# A minibinder against the strand and helix of Str. FM013

The binder covers two adjoining surfaces of Str. FM013, a target from Aspergillaceae whose sequence here may be a single domain. One is the edge of a β-strand with hydrophobic residues around it. The other is a long helix bearing arginines, lysines and leucines. The effects on binding are predictions from scoring modelled interfaces, so neither structures nor outcomes are measured.

Target sequence: MDQNPNKVSTQSRSDKKSLRQKRDRRRLNLEKKLHQYSKLCGADVCLGIRIRDTGRVFTFSADRSGFWAFLSSKLSSYYPKPIQKSGEDLENAR

Starting minibinder, 64 residues: MDDDNFDEIWLRVNQKVNGKNVVGQATEYISSEIEDDEEYDKEFDNFYDKVDEVLEILKKLKKQ

Backbone model:
């Protein structure tokens, strides 16, 4: 059984572009789902992702009340700099 | 976010239900070395299922 975690052969295929597109789409779909829930049900939502390879943190917040604003401010001091996204960012993408 | 792989993903939801704050949470660990889309999708679906459970519980409380 191939135990080689060296995924160079996987990365050498054209799947790297497809992988990024799929992961971006899935993350976007989740963000849209959470954004709509926040709007329809009056919830303050925060989604957090930590990427172990780089240590980077990604956050998405849907909190028109500003409930999660303190979290976003605290995350701004992290290294690497977090990628912070909000429900307003989704609305402005139109 | 070109080649980013998730290792840890979490959700926190705060919602007022009848004047009280209710918190829903979900956490999942997804290997950062998964490069196969189908394998990644399975791991993400586990988290997505937890998210759906949290939101459904909160929806039921909200509608009461």
């Amino acid at each position: 059984m191939d135990q080689n975690p060296n995924k160079v052969s996987t990365q050498s295929r054209s799947d790297k572009k497809s992988l990024r597109q799929k992961r971006d789409r899935r993350r976007l779909n989740l963000e849209k789902k959470l954004h709509q829930y926040s709007k329809l049900c009056g919830a303050d939502v925060c989604l957090g992702i930590r990427i172990r390879d780089t240590g980077r943190v990604f956050t998405f917040s849907a909190d028109r009340s500003g409930f999660w604003a303190f979290l976003s401010s605290k995350l701004s001091s992290y290294y690497p700099k977090p990628i912070q996204k909000s429900g307003e960012d989704l609305e402005n993408a139109r | 976010m070109d080649d980013d792989n998730f290792d840890e993903i979490w959700l926190r939801v705060n919602q007022k239900v009848n004047g009280k704050n209710v918190v829903g949470q979900a956490t999942e660990y997804i290997s950062s070395e998964i490069e196969d889309d189908e394998e990644y999708d399975k791991e993400f679906d586990n988290f997505y299922d937890k998210v759906d459970e949290v939101l459904e519980i909160l929806k039921k409380l909200k509608k009461q």

The binder's first strand pairs with the target's strand through backbone hydrogen bonds from binder positions 8, 10, 12 and 14. The binder's helix meets the target's helix, with contacts from binder Asp37 to Lys62. A script chooses the swaps, and each mutant is built on and compared with the running best, initially the starting design.

## The paired strands and the neighbouring helix

The swap p.Leu11Val leaves predicted affinity about the same. Binder Leu11, in the first strand, rests against target Leu34. The shorter, branched valine keeps that contact and adds target Leu47, while binder Phe47 loses its contact with that same leucine. Hydrophobic packing seems to be redistributed without a net benefit, and the swap is not kept.

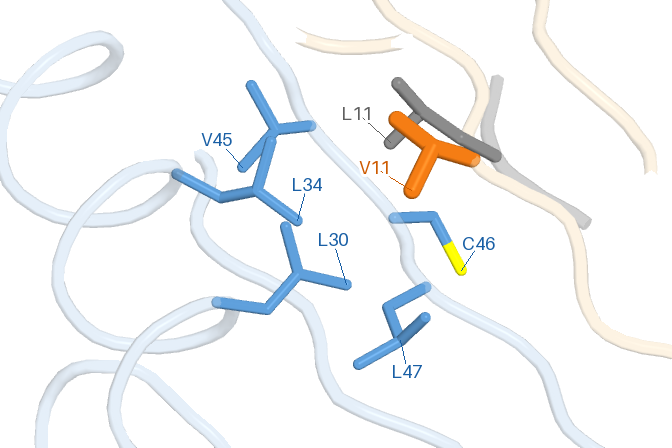
Close-up of p.Leu11Val, with the old side chain gray, the new one orange and target residues, including Leu34 and Leu47, blue. The close-ups each come from a single predicted structure, whose polar contacts are dashed; the text follows the consensus of the predictions, so the two can differ.

Together, p.Glu8Asp and p.Asp45Asn have a neutral predicted effect. On the binder's strand, Asp8 retains the backbone bond to target Arg50 and adds a salt bridge to target Arg52. On its helix, the uncharged Asn45 makes a hydrogen bond to target Arg26 where aspartate makes a salt bridge. The changes could cancel, or each could matter little. Neither is carried forward.

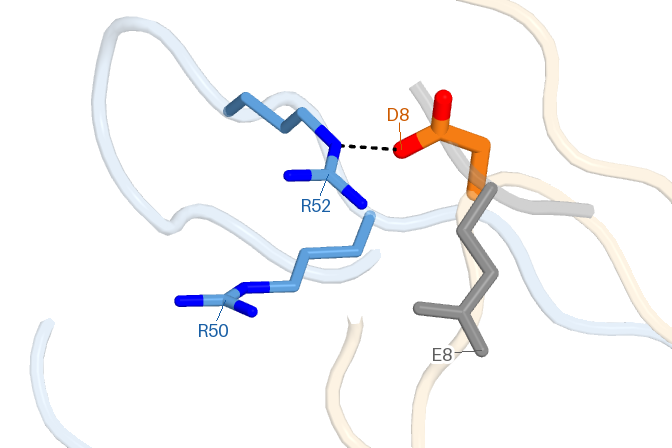
The p.Glu8Asp swap beside target Arg50 and Arg52.

A mutant combining p.Trp10Phe and p.Asn14Arg is about as likely to bind as the running best, by the model. Both strand positions keep their backbone bonds. The smaller ring at binder position 10 stays against target Gly48 but leaves Cys46. Binder Arg14 retains target Phe67, reaches Trp68 and pairs its charge with Asp44. These additions bring no overall advantage, and the starting design stays.

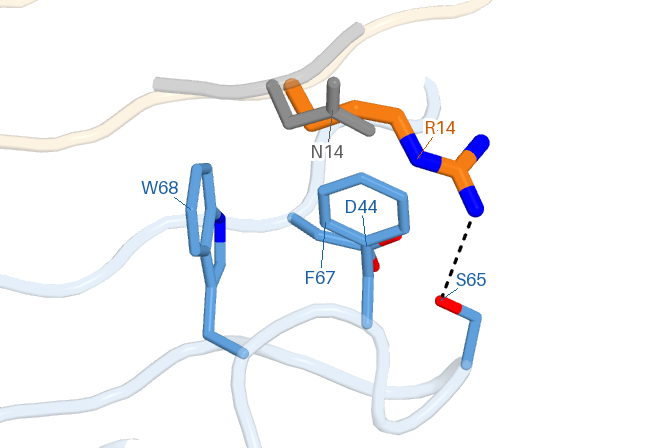
The p.Asn14Arg swap with target Asp44, Ser65, Phe67 and Trp68.

On its own, p.Glu8Asp produces no clear predicted change. The backbone bond to target Arg50 persists and the salt bridge to target Arg52 appears again, with binder Tyr29 also meeting that arginine. An ion pair may repay little more than the cost of taking water from its charges. The binder keeps Glu8.

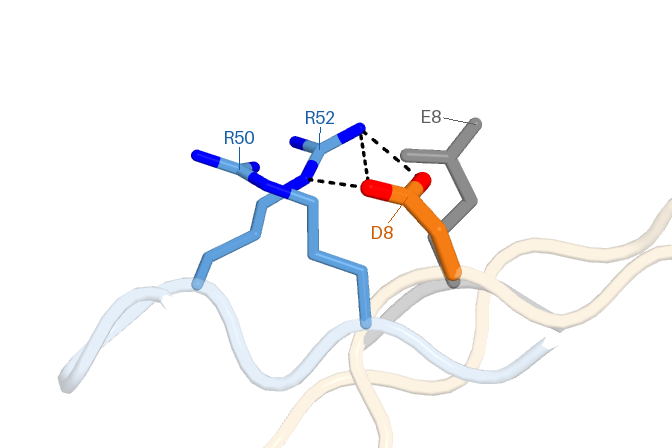
The single swap p.Glu8Asp near target Arg50 and Arg52.

With p.Leu55Ser, predicted affinity falls sharply. Leu55 on the binder's helix lies against the ring of target Tyr37, whereas the small, polar serine finds no stable partner. The pose shifts: binder Val13, Gln15 and Asp37 lose packing against target Val45, Tyr37 and Leu19, respectively. New salt bridges to target Arg23 and Arg50 do not compensate. The leucine probably helps seat the whole binder, and it is retained.

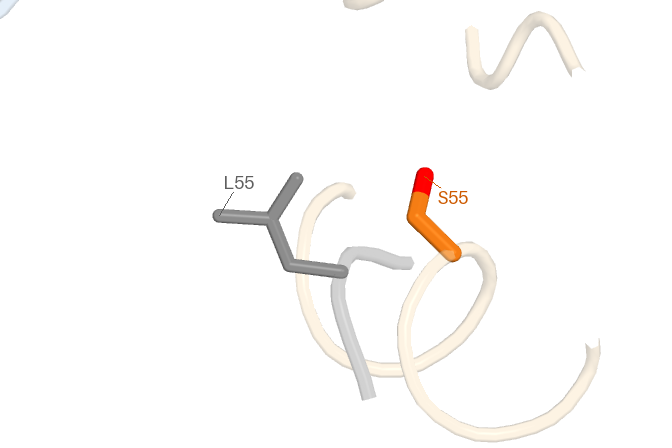
The p.Leu55Ser swap, with the old binder laid onto the new pose.

Predicted affinity holds steady with p.Trp10Leu and p.Arg12Lys. Binder Leu10 trades tryptophan's packing on target Cys46 and Gly48 for target Leu71. Binder Lys12 lies against target Trp68, as arginine does, and also reaches Leu71, while binder Gln15 loses target Ala43. Both swapped positions keep their backbone bonds, which may explain the tolerance. The pair is not adopted.

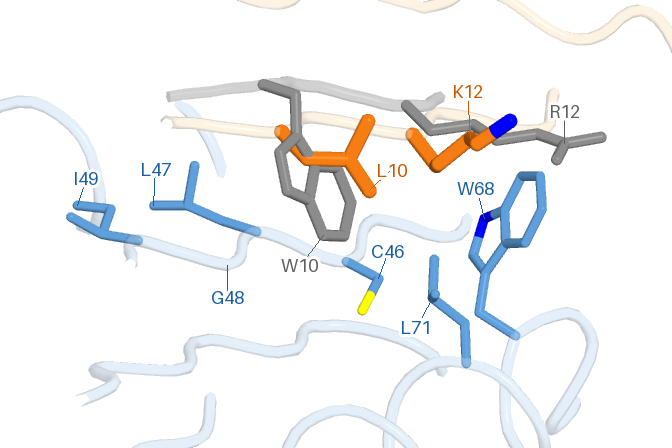
The p.Trp10Leu and p.Arg12Lys swaps with target Cys46, Gly48, Trp68 and Leu71.

## The loop and the start of the binder's helix

The predicted effect of p.Glu35Gln is neutral. Neither glutamate nor its uncharged counterpart makes a lasting target contact from this binder loop, so there is no evident interaction to gain or lose. Glu35 stays.

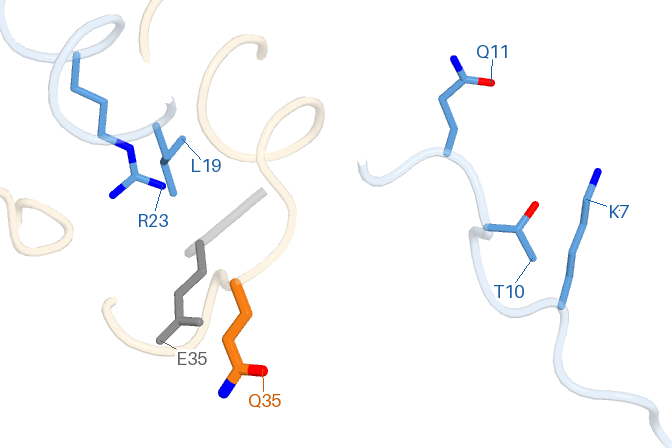
The p.Glu35Gln swap with target Lys7, Thr10, Gln11, Leu19 and Arg23.

The swap p.Asp37Ala is predicted to improve binding. Near the start of the binder's helix, aspartate touches target Leu19, while alanine sits against target Ser18. Alanine suits a helix and removes a negative charge from the neighbourhood of target Leu19 and Asp15, and either property could contribute. This mutant becomes the running best.

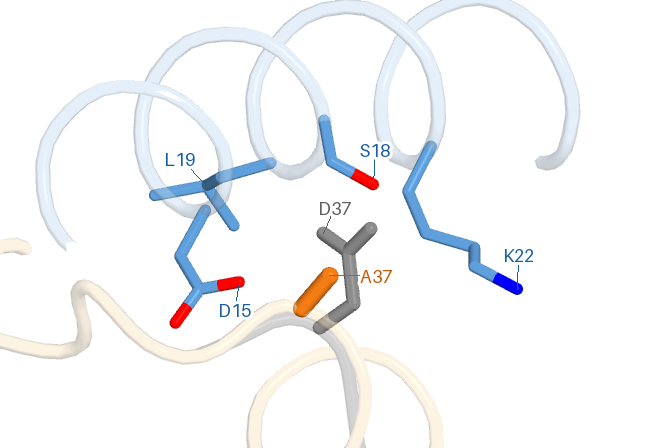
The p.Asp37Ala swap among target Asp15, Ser18, Leu19 and Lys22.

## Side chains across the sheet and helix faces

Combining p.Leu11Tyr with p.Asn21Trp gives a large predicted loss. Binder Tyr11 keeps target Leu34 and adds Leu47, which binder Phe47 no longer touches. In the binder's second strand, Trp21 loses asparagine's contact with target Phe67, and binder Val23 parts from target Phe67 and Trp68. Some packing appears elsewhere, but the bulkier rings may disturb the sheet's fit. Their effects cannot be separated, and both are dropped.

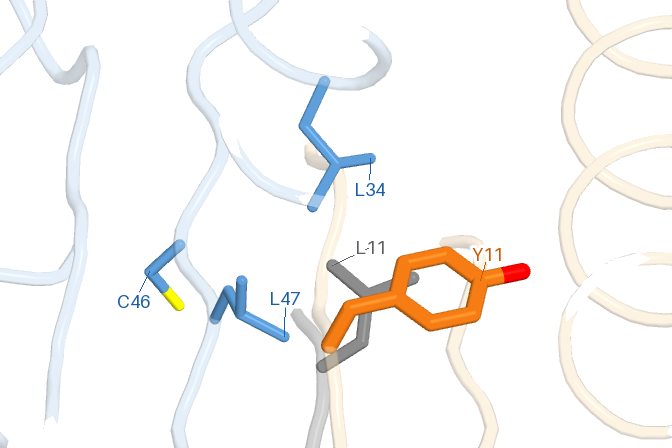
The p.Leu11Tyr swap with target Leu34, Cys46 and Leu47.

Shortening a strand side chain with p.Arg12Ala makes little difference to predicted affinity. Alanine loses target Leu71 but keeps the contact with target Trp68 and the backbone bond to target Cys46. As lysine is also tolerated, this position seems to contribute mainly through its backbone. The running best is unchanged.

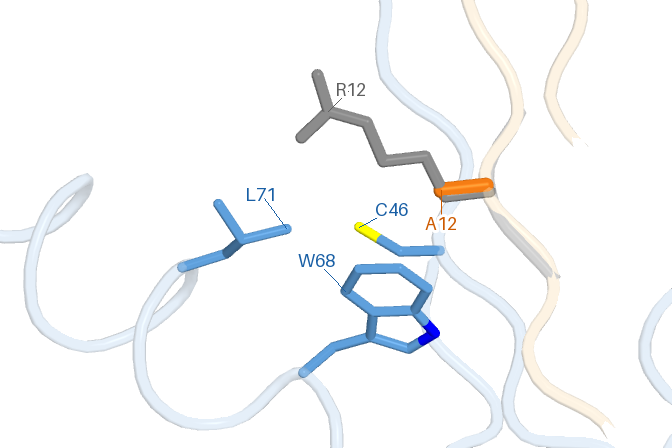
The p.Arg12Ala swap beside target Cys46, Trp68 and Leu71.

The p.Phe47Met mutant is less likely to bind, by the model. From the binder's helix, phenylalanine touches both Leu30 on the target's helix and Leu47 on its strand. Methionine holds neither steadily, and binder Asp41 loses its salt bridge to target Arg26. A broad, rigid ring probably fills this space better than a flexible chain does. Binder Phe47 is retained.

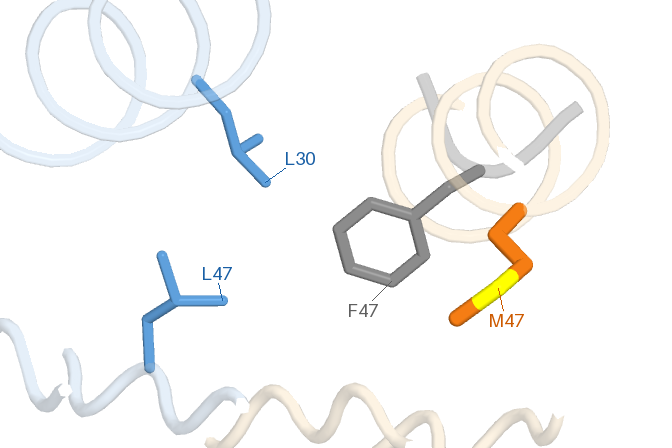
The p.Phe47Met swap with target Leu30 and Leu47.

Predicted affinity falls with p.Ala37Glu. In place of alanine's simple contact with target Ser18, glutamate makes a hydrogen bond to it and a salt bridge to target Lys22. Farther away, however, the binder's sheet loses contacts with target Phe67 and Trp68. Alanine fares better than both acidic residues here, suggesting a preference for a small, uncharged side chain, and it stays.

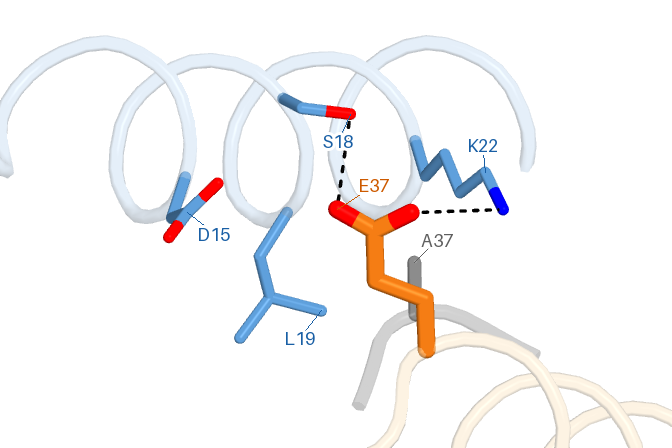
The p.Ala37Glu swap near target Asp15, Ser18, Leu19 and Lys22.

The predicted effect of p.Ile9Arg is strongly negative. Ile9 on the binder's strand nestles against target Leu47 and Ile49. The arginine mutant cannot be placed reliably, so its contacts are unknown. A long, charged side chain plausibly fits this hydrophobic patch poorly, and the swap is discarded.

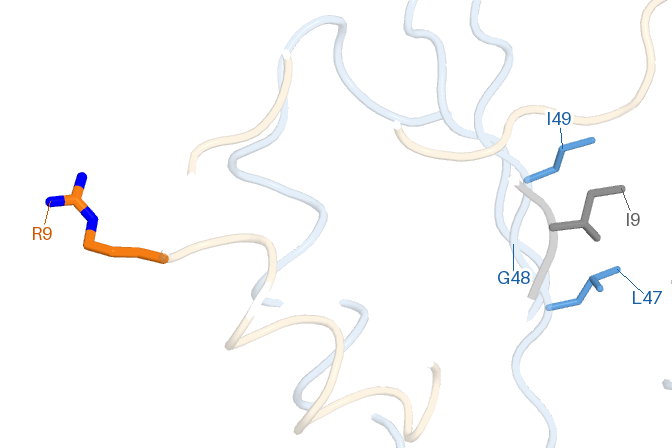
The p.Ile9Arg mutant laid onto the earlier design's pose, with target Leu47, Gly48 and Ile49.

Tested alone, p.Asn14Arg brings neither a predicted gain nor a loss. Arginine replaces a hydrogen bond to target Asp44 with a salt bridge, keeping the backbone bond and the packing against target Phe67 and Trp68. Elsewhere, binder Asn21 loses target Phe67. The added charge seems to offer little beyond what asparagine supplies, and it is not kept.

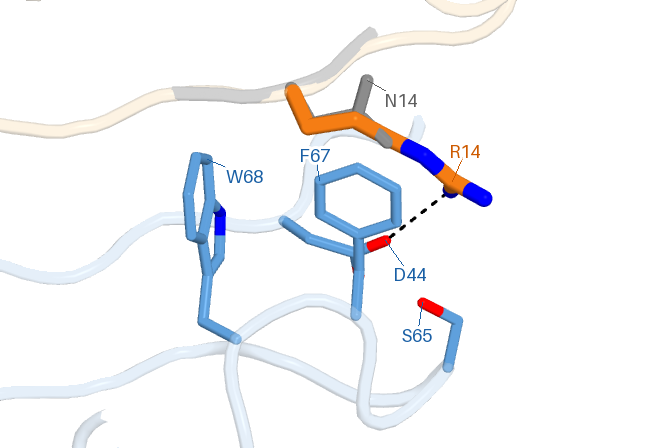
The single swap p.Asn14Arg beside target Asp44, Ser65, Phe67 and Trp68.

The pair p.Trp10Leu and p.Phe47Met is predicted to impair binding. Binder Leu10 keeps the backbone bond to target Gly48 but loses the packing there. Binder Met47 only grazes target Leu30 and no longer reaches target Leu47. Since methionine alone also gives a predicted loss, it is the likelier cause. Neither swap is adopted.

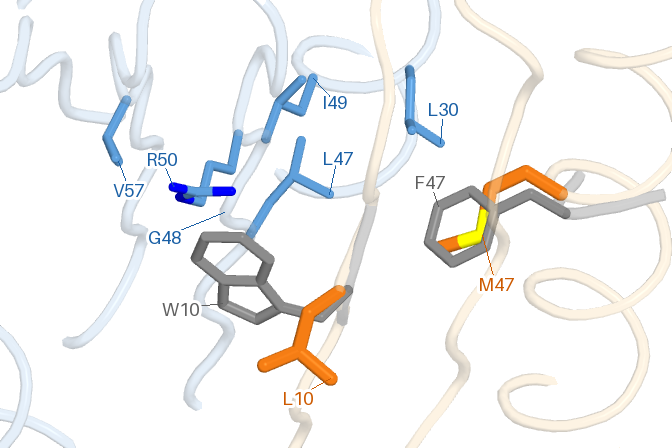
The p.Trp10Leu and p.Phe47Met swaps with target Leu30, Leu47, Gly48 and Ile49.

## The target's basic helix and the adjoining strand

Predicted affinity rises with p.Asn5Glu and p.Asp45Ser. Binder loop position 5 only brushes target Arg52, before and after. On the binder's helix, Ser45 exchanges a salt bridge with target Arg26 for a hydrogen bond. Nearby, binder Glu38 takes over from Asp41 in pairing with target Lys22, binder Ala37 gains target Leu19, and binder Tyr48 bonds to the backbone of target Arg26. The helix may settle more favorably, although some packing is lost and neither swap can be credited alone. Both enter the running best.

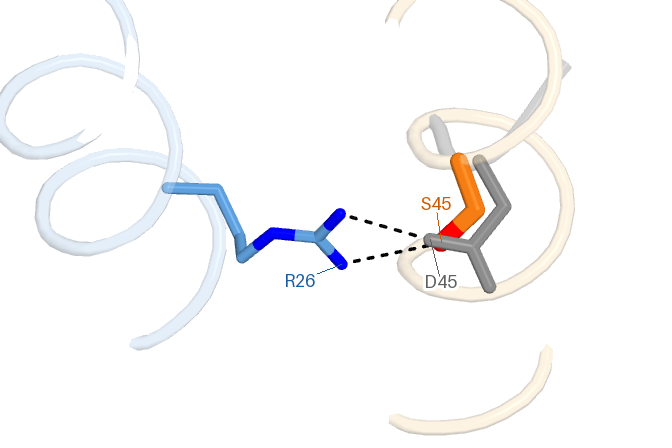
The p.Asp45Ser swap beside target Arg26.

A mutant carrying p.Trp10Phe and p.Leu11Val is far less likely to bind, by the model. Binder Phe10 keeps target Gly48 but loses Ile49, while binder Val11 keeps target Leu34 and adds Leu47. Binder Asp7 also loses its salt bridge to target Arg23, and binder Asn14 a hydrogen bond to target Asp44. Each swap appears in a neutral mutant of the starting design, and the contacts do not readily explain so large a drop. Either the combination or the changed background may be responsible. Both swaps are dropped.

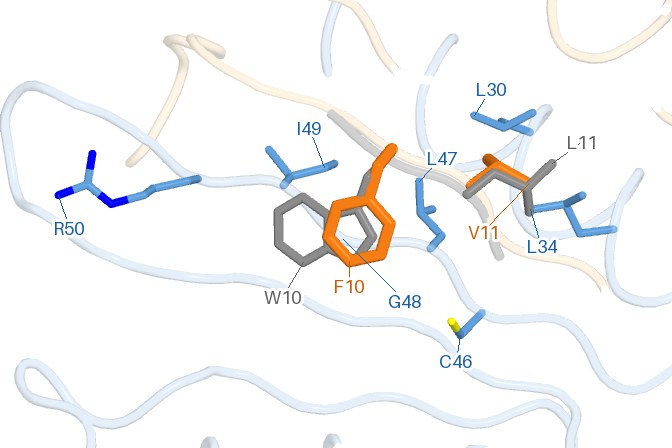
The p.Trp10Phe and p.Leu11Val swaps with target Leu34, Leu47, Gly48 and Ile49.

The swap p.Ile9Leu causes a large predicted loss. Isoleucine's fit against target Leu47 and Ile49 gives way to a complex with no dependable placement. Leucine is similar in size and hydrophobicity, so charge alone cannot explain the sensitivity of this position. Isoleucine's branching next to the backbone, which favors strands and which both leucine and arginine lack, may be what matters. Binder Ile9 stays.

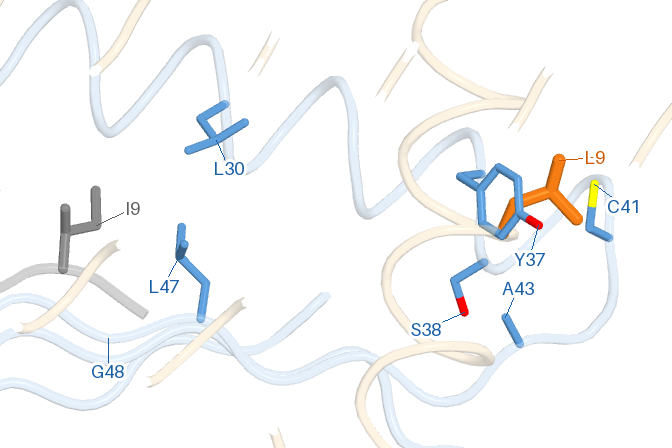
The p.Ile9Leu mutant laid onto the earlier design's pose, with target residues including Leu30, Tyr37 and Leu47.

With p.Glu38Asp and p.Tyr48Asp, predicted affinity is essentially unchanged. On the binder's helix, Asp38 preserves the salt bridge to target Lys22. Binder Asp48 gives up tyrosine's packing and hydrogen bonds with target Arg26 and Leu30 for a salt bridge to Arg26. That ion pair, along with a new contact between binder Phe44 and target Leu30, may offset the missing ring. The pair is not carried forward.

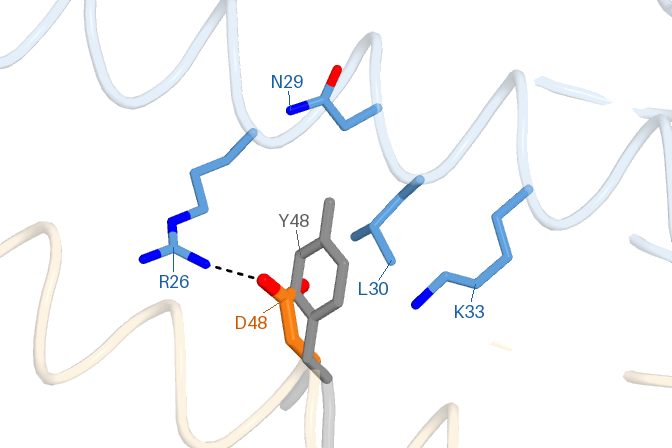
The p.Tyr48Asp swap among target Arg26, Asn29, Leu30 and Lys33.

## The whole interface

The overall best design carries p.Asn5Glu, p.Asp37Ala and p.Asp45Ser. It shows a large predicted gain over the start, and its interface is modelled with confidence.

Final sequence: MDDDEFDEIWLRVNQKVNGKNVVGQATEYISSEIEDAEEYDKEFSNFYDKVDEVLEILKKLKKQ

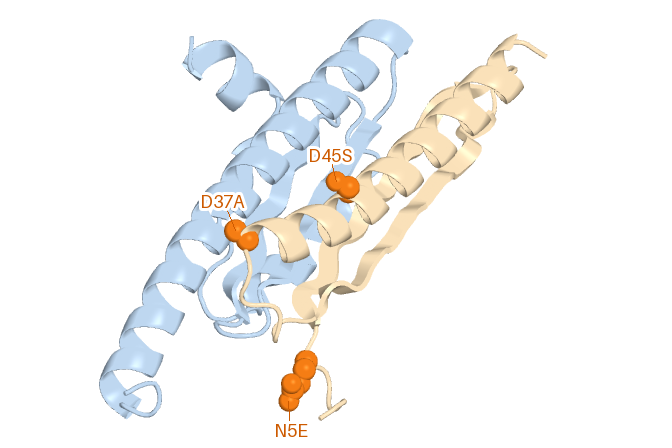
The whole final complex, with the target pale blue, the binder pale orange and the side chains that differ from the start as orange spheres.

The predictions favor a binder strand that pairs with the backbone of target Asp44, Cys46, Gly48 and Arg50, supported by closely fitting hydrophobic side chains. The clearest preferences in the binder are a β-branched isoleucine at 9 against target Leu47 and Ile49, an aromatic phenylalanine at 47 against target Leu30 and Leu47, and a leucine at 55 against target Tyr37. Binder positions 8, 12 and 14 tolerate the swaps tried, all of which preserve backbone pairing, while Trp10 and Leu11 are safest kept together.

Along the target's basic helix, the predictions favor a small, uncharged residue at binder position 37, and serine at 45 when accompanied by glutamate at loop position 5. Acidic binder residues at 38, 41 and 52 meet target Lys22, Arg26 and Lys33, but adding salt bridges does not by itself raise predicted affinity. The changes to avoid in the binder, by the model, are an acid at 37, methionine at 47, serine at 55, bulky rings at 11 and 21 together, and replacement of Ile9, even by leucine.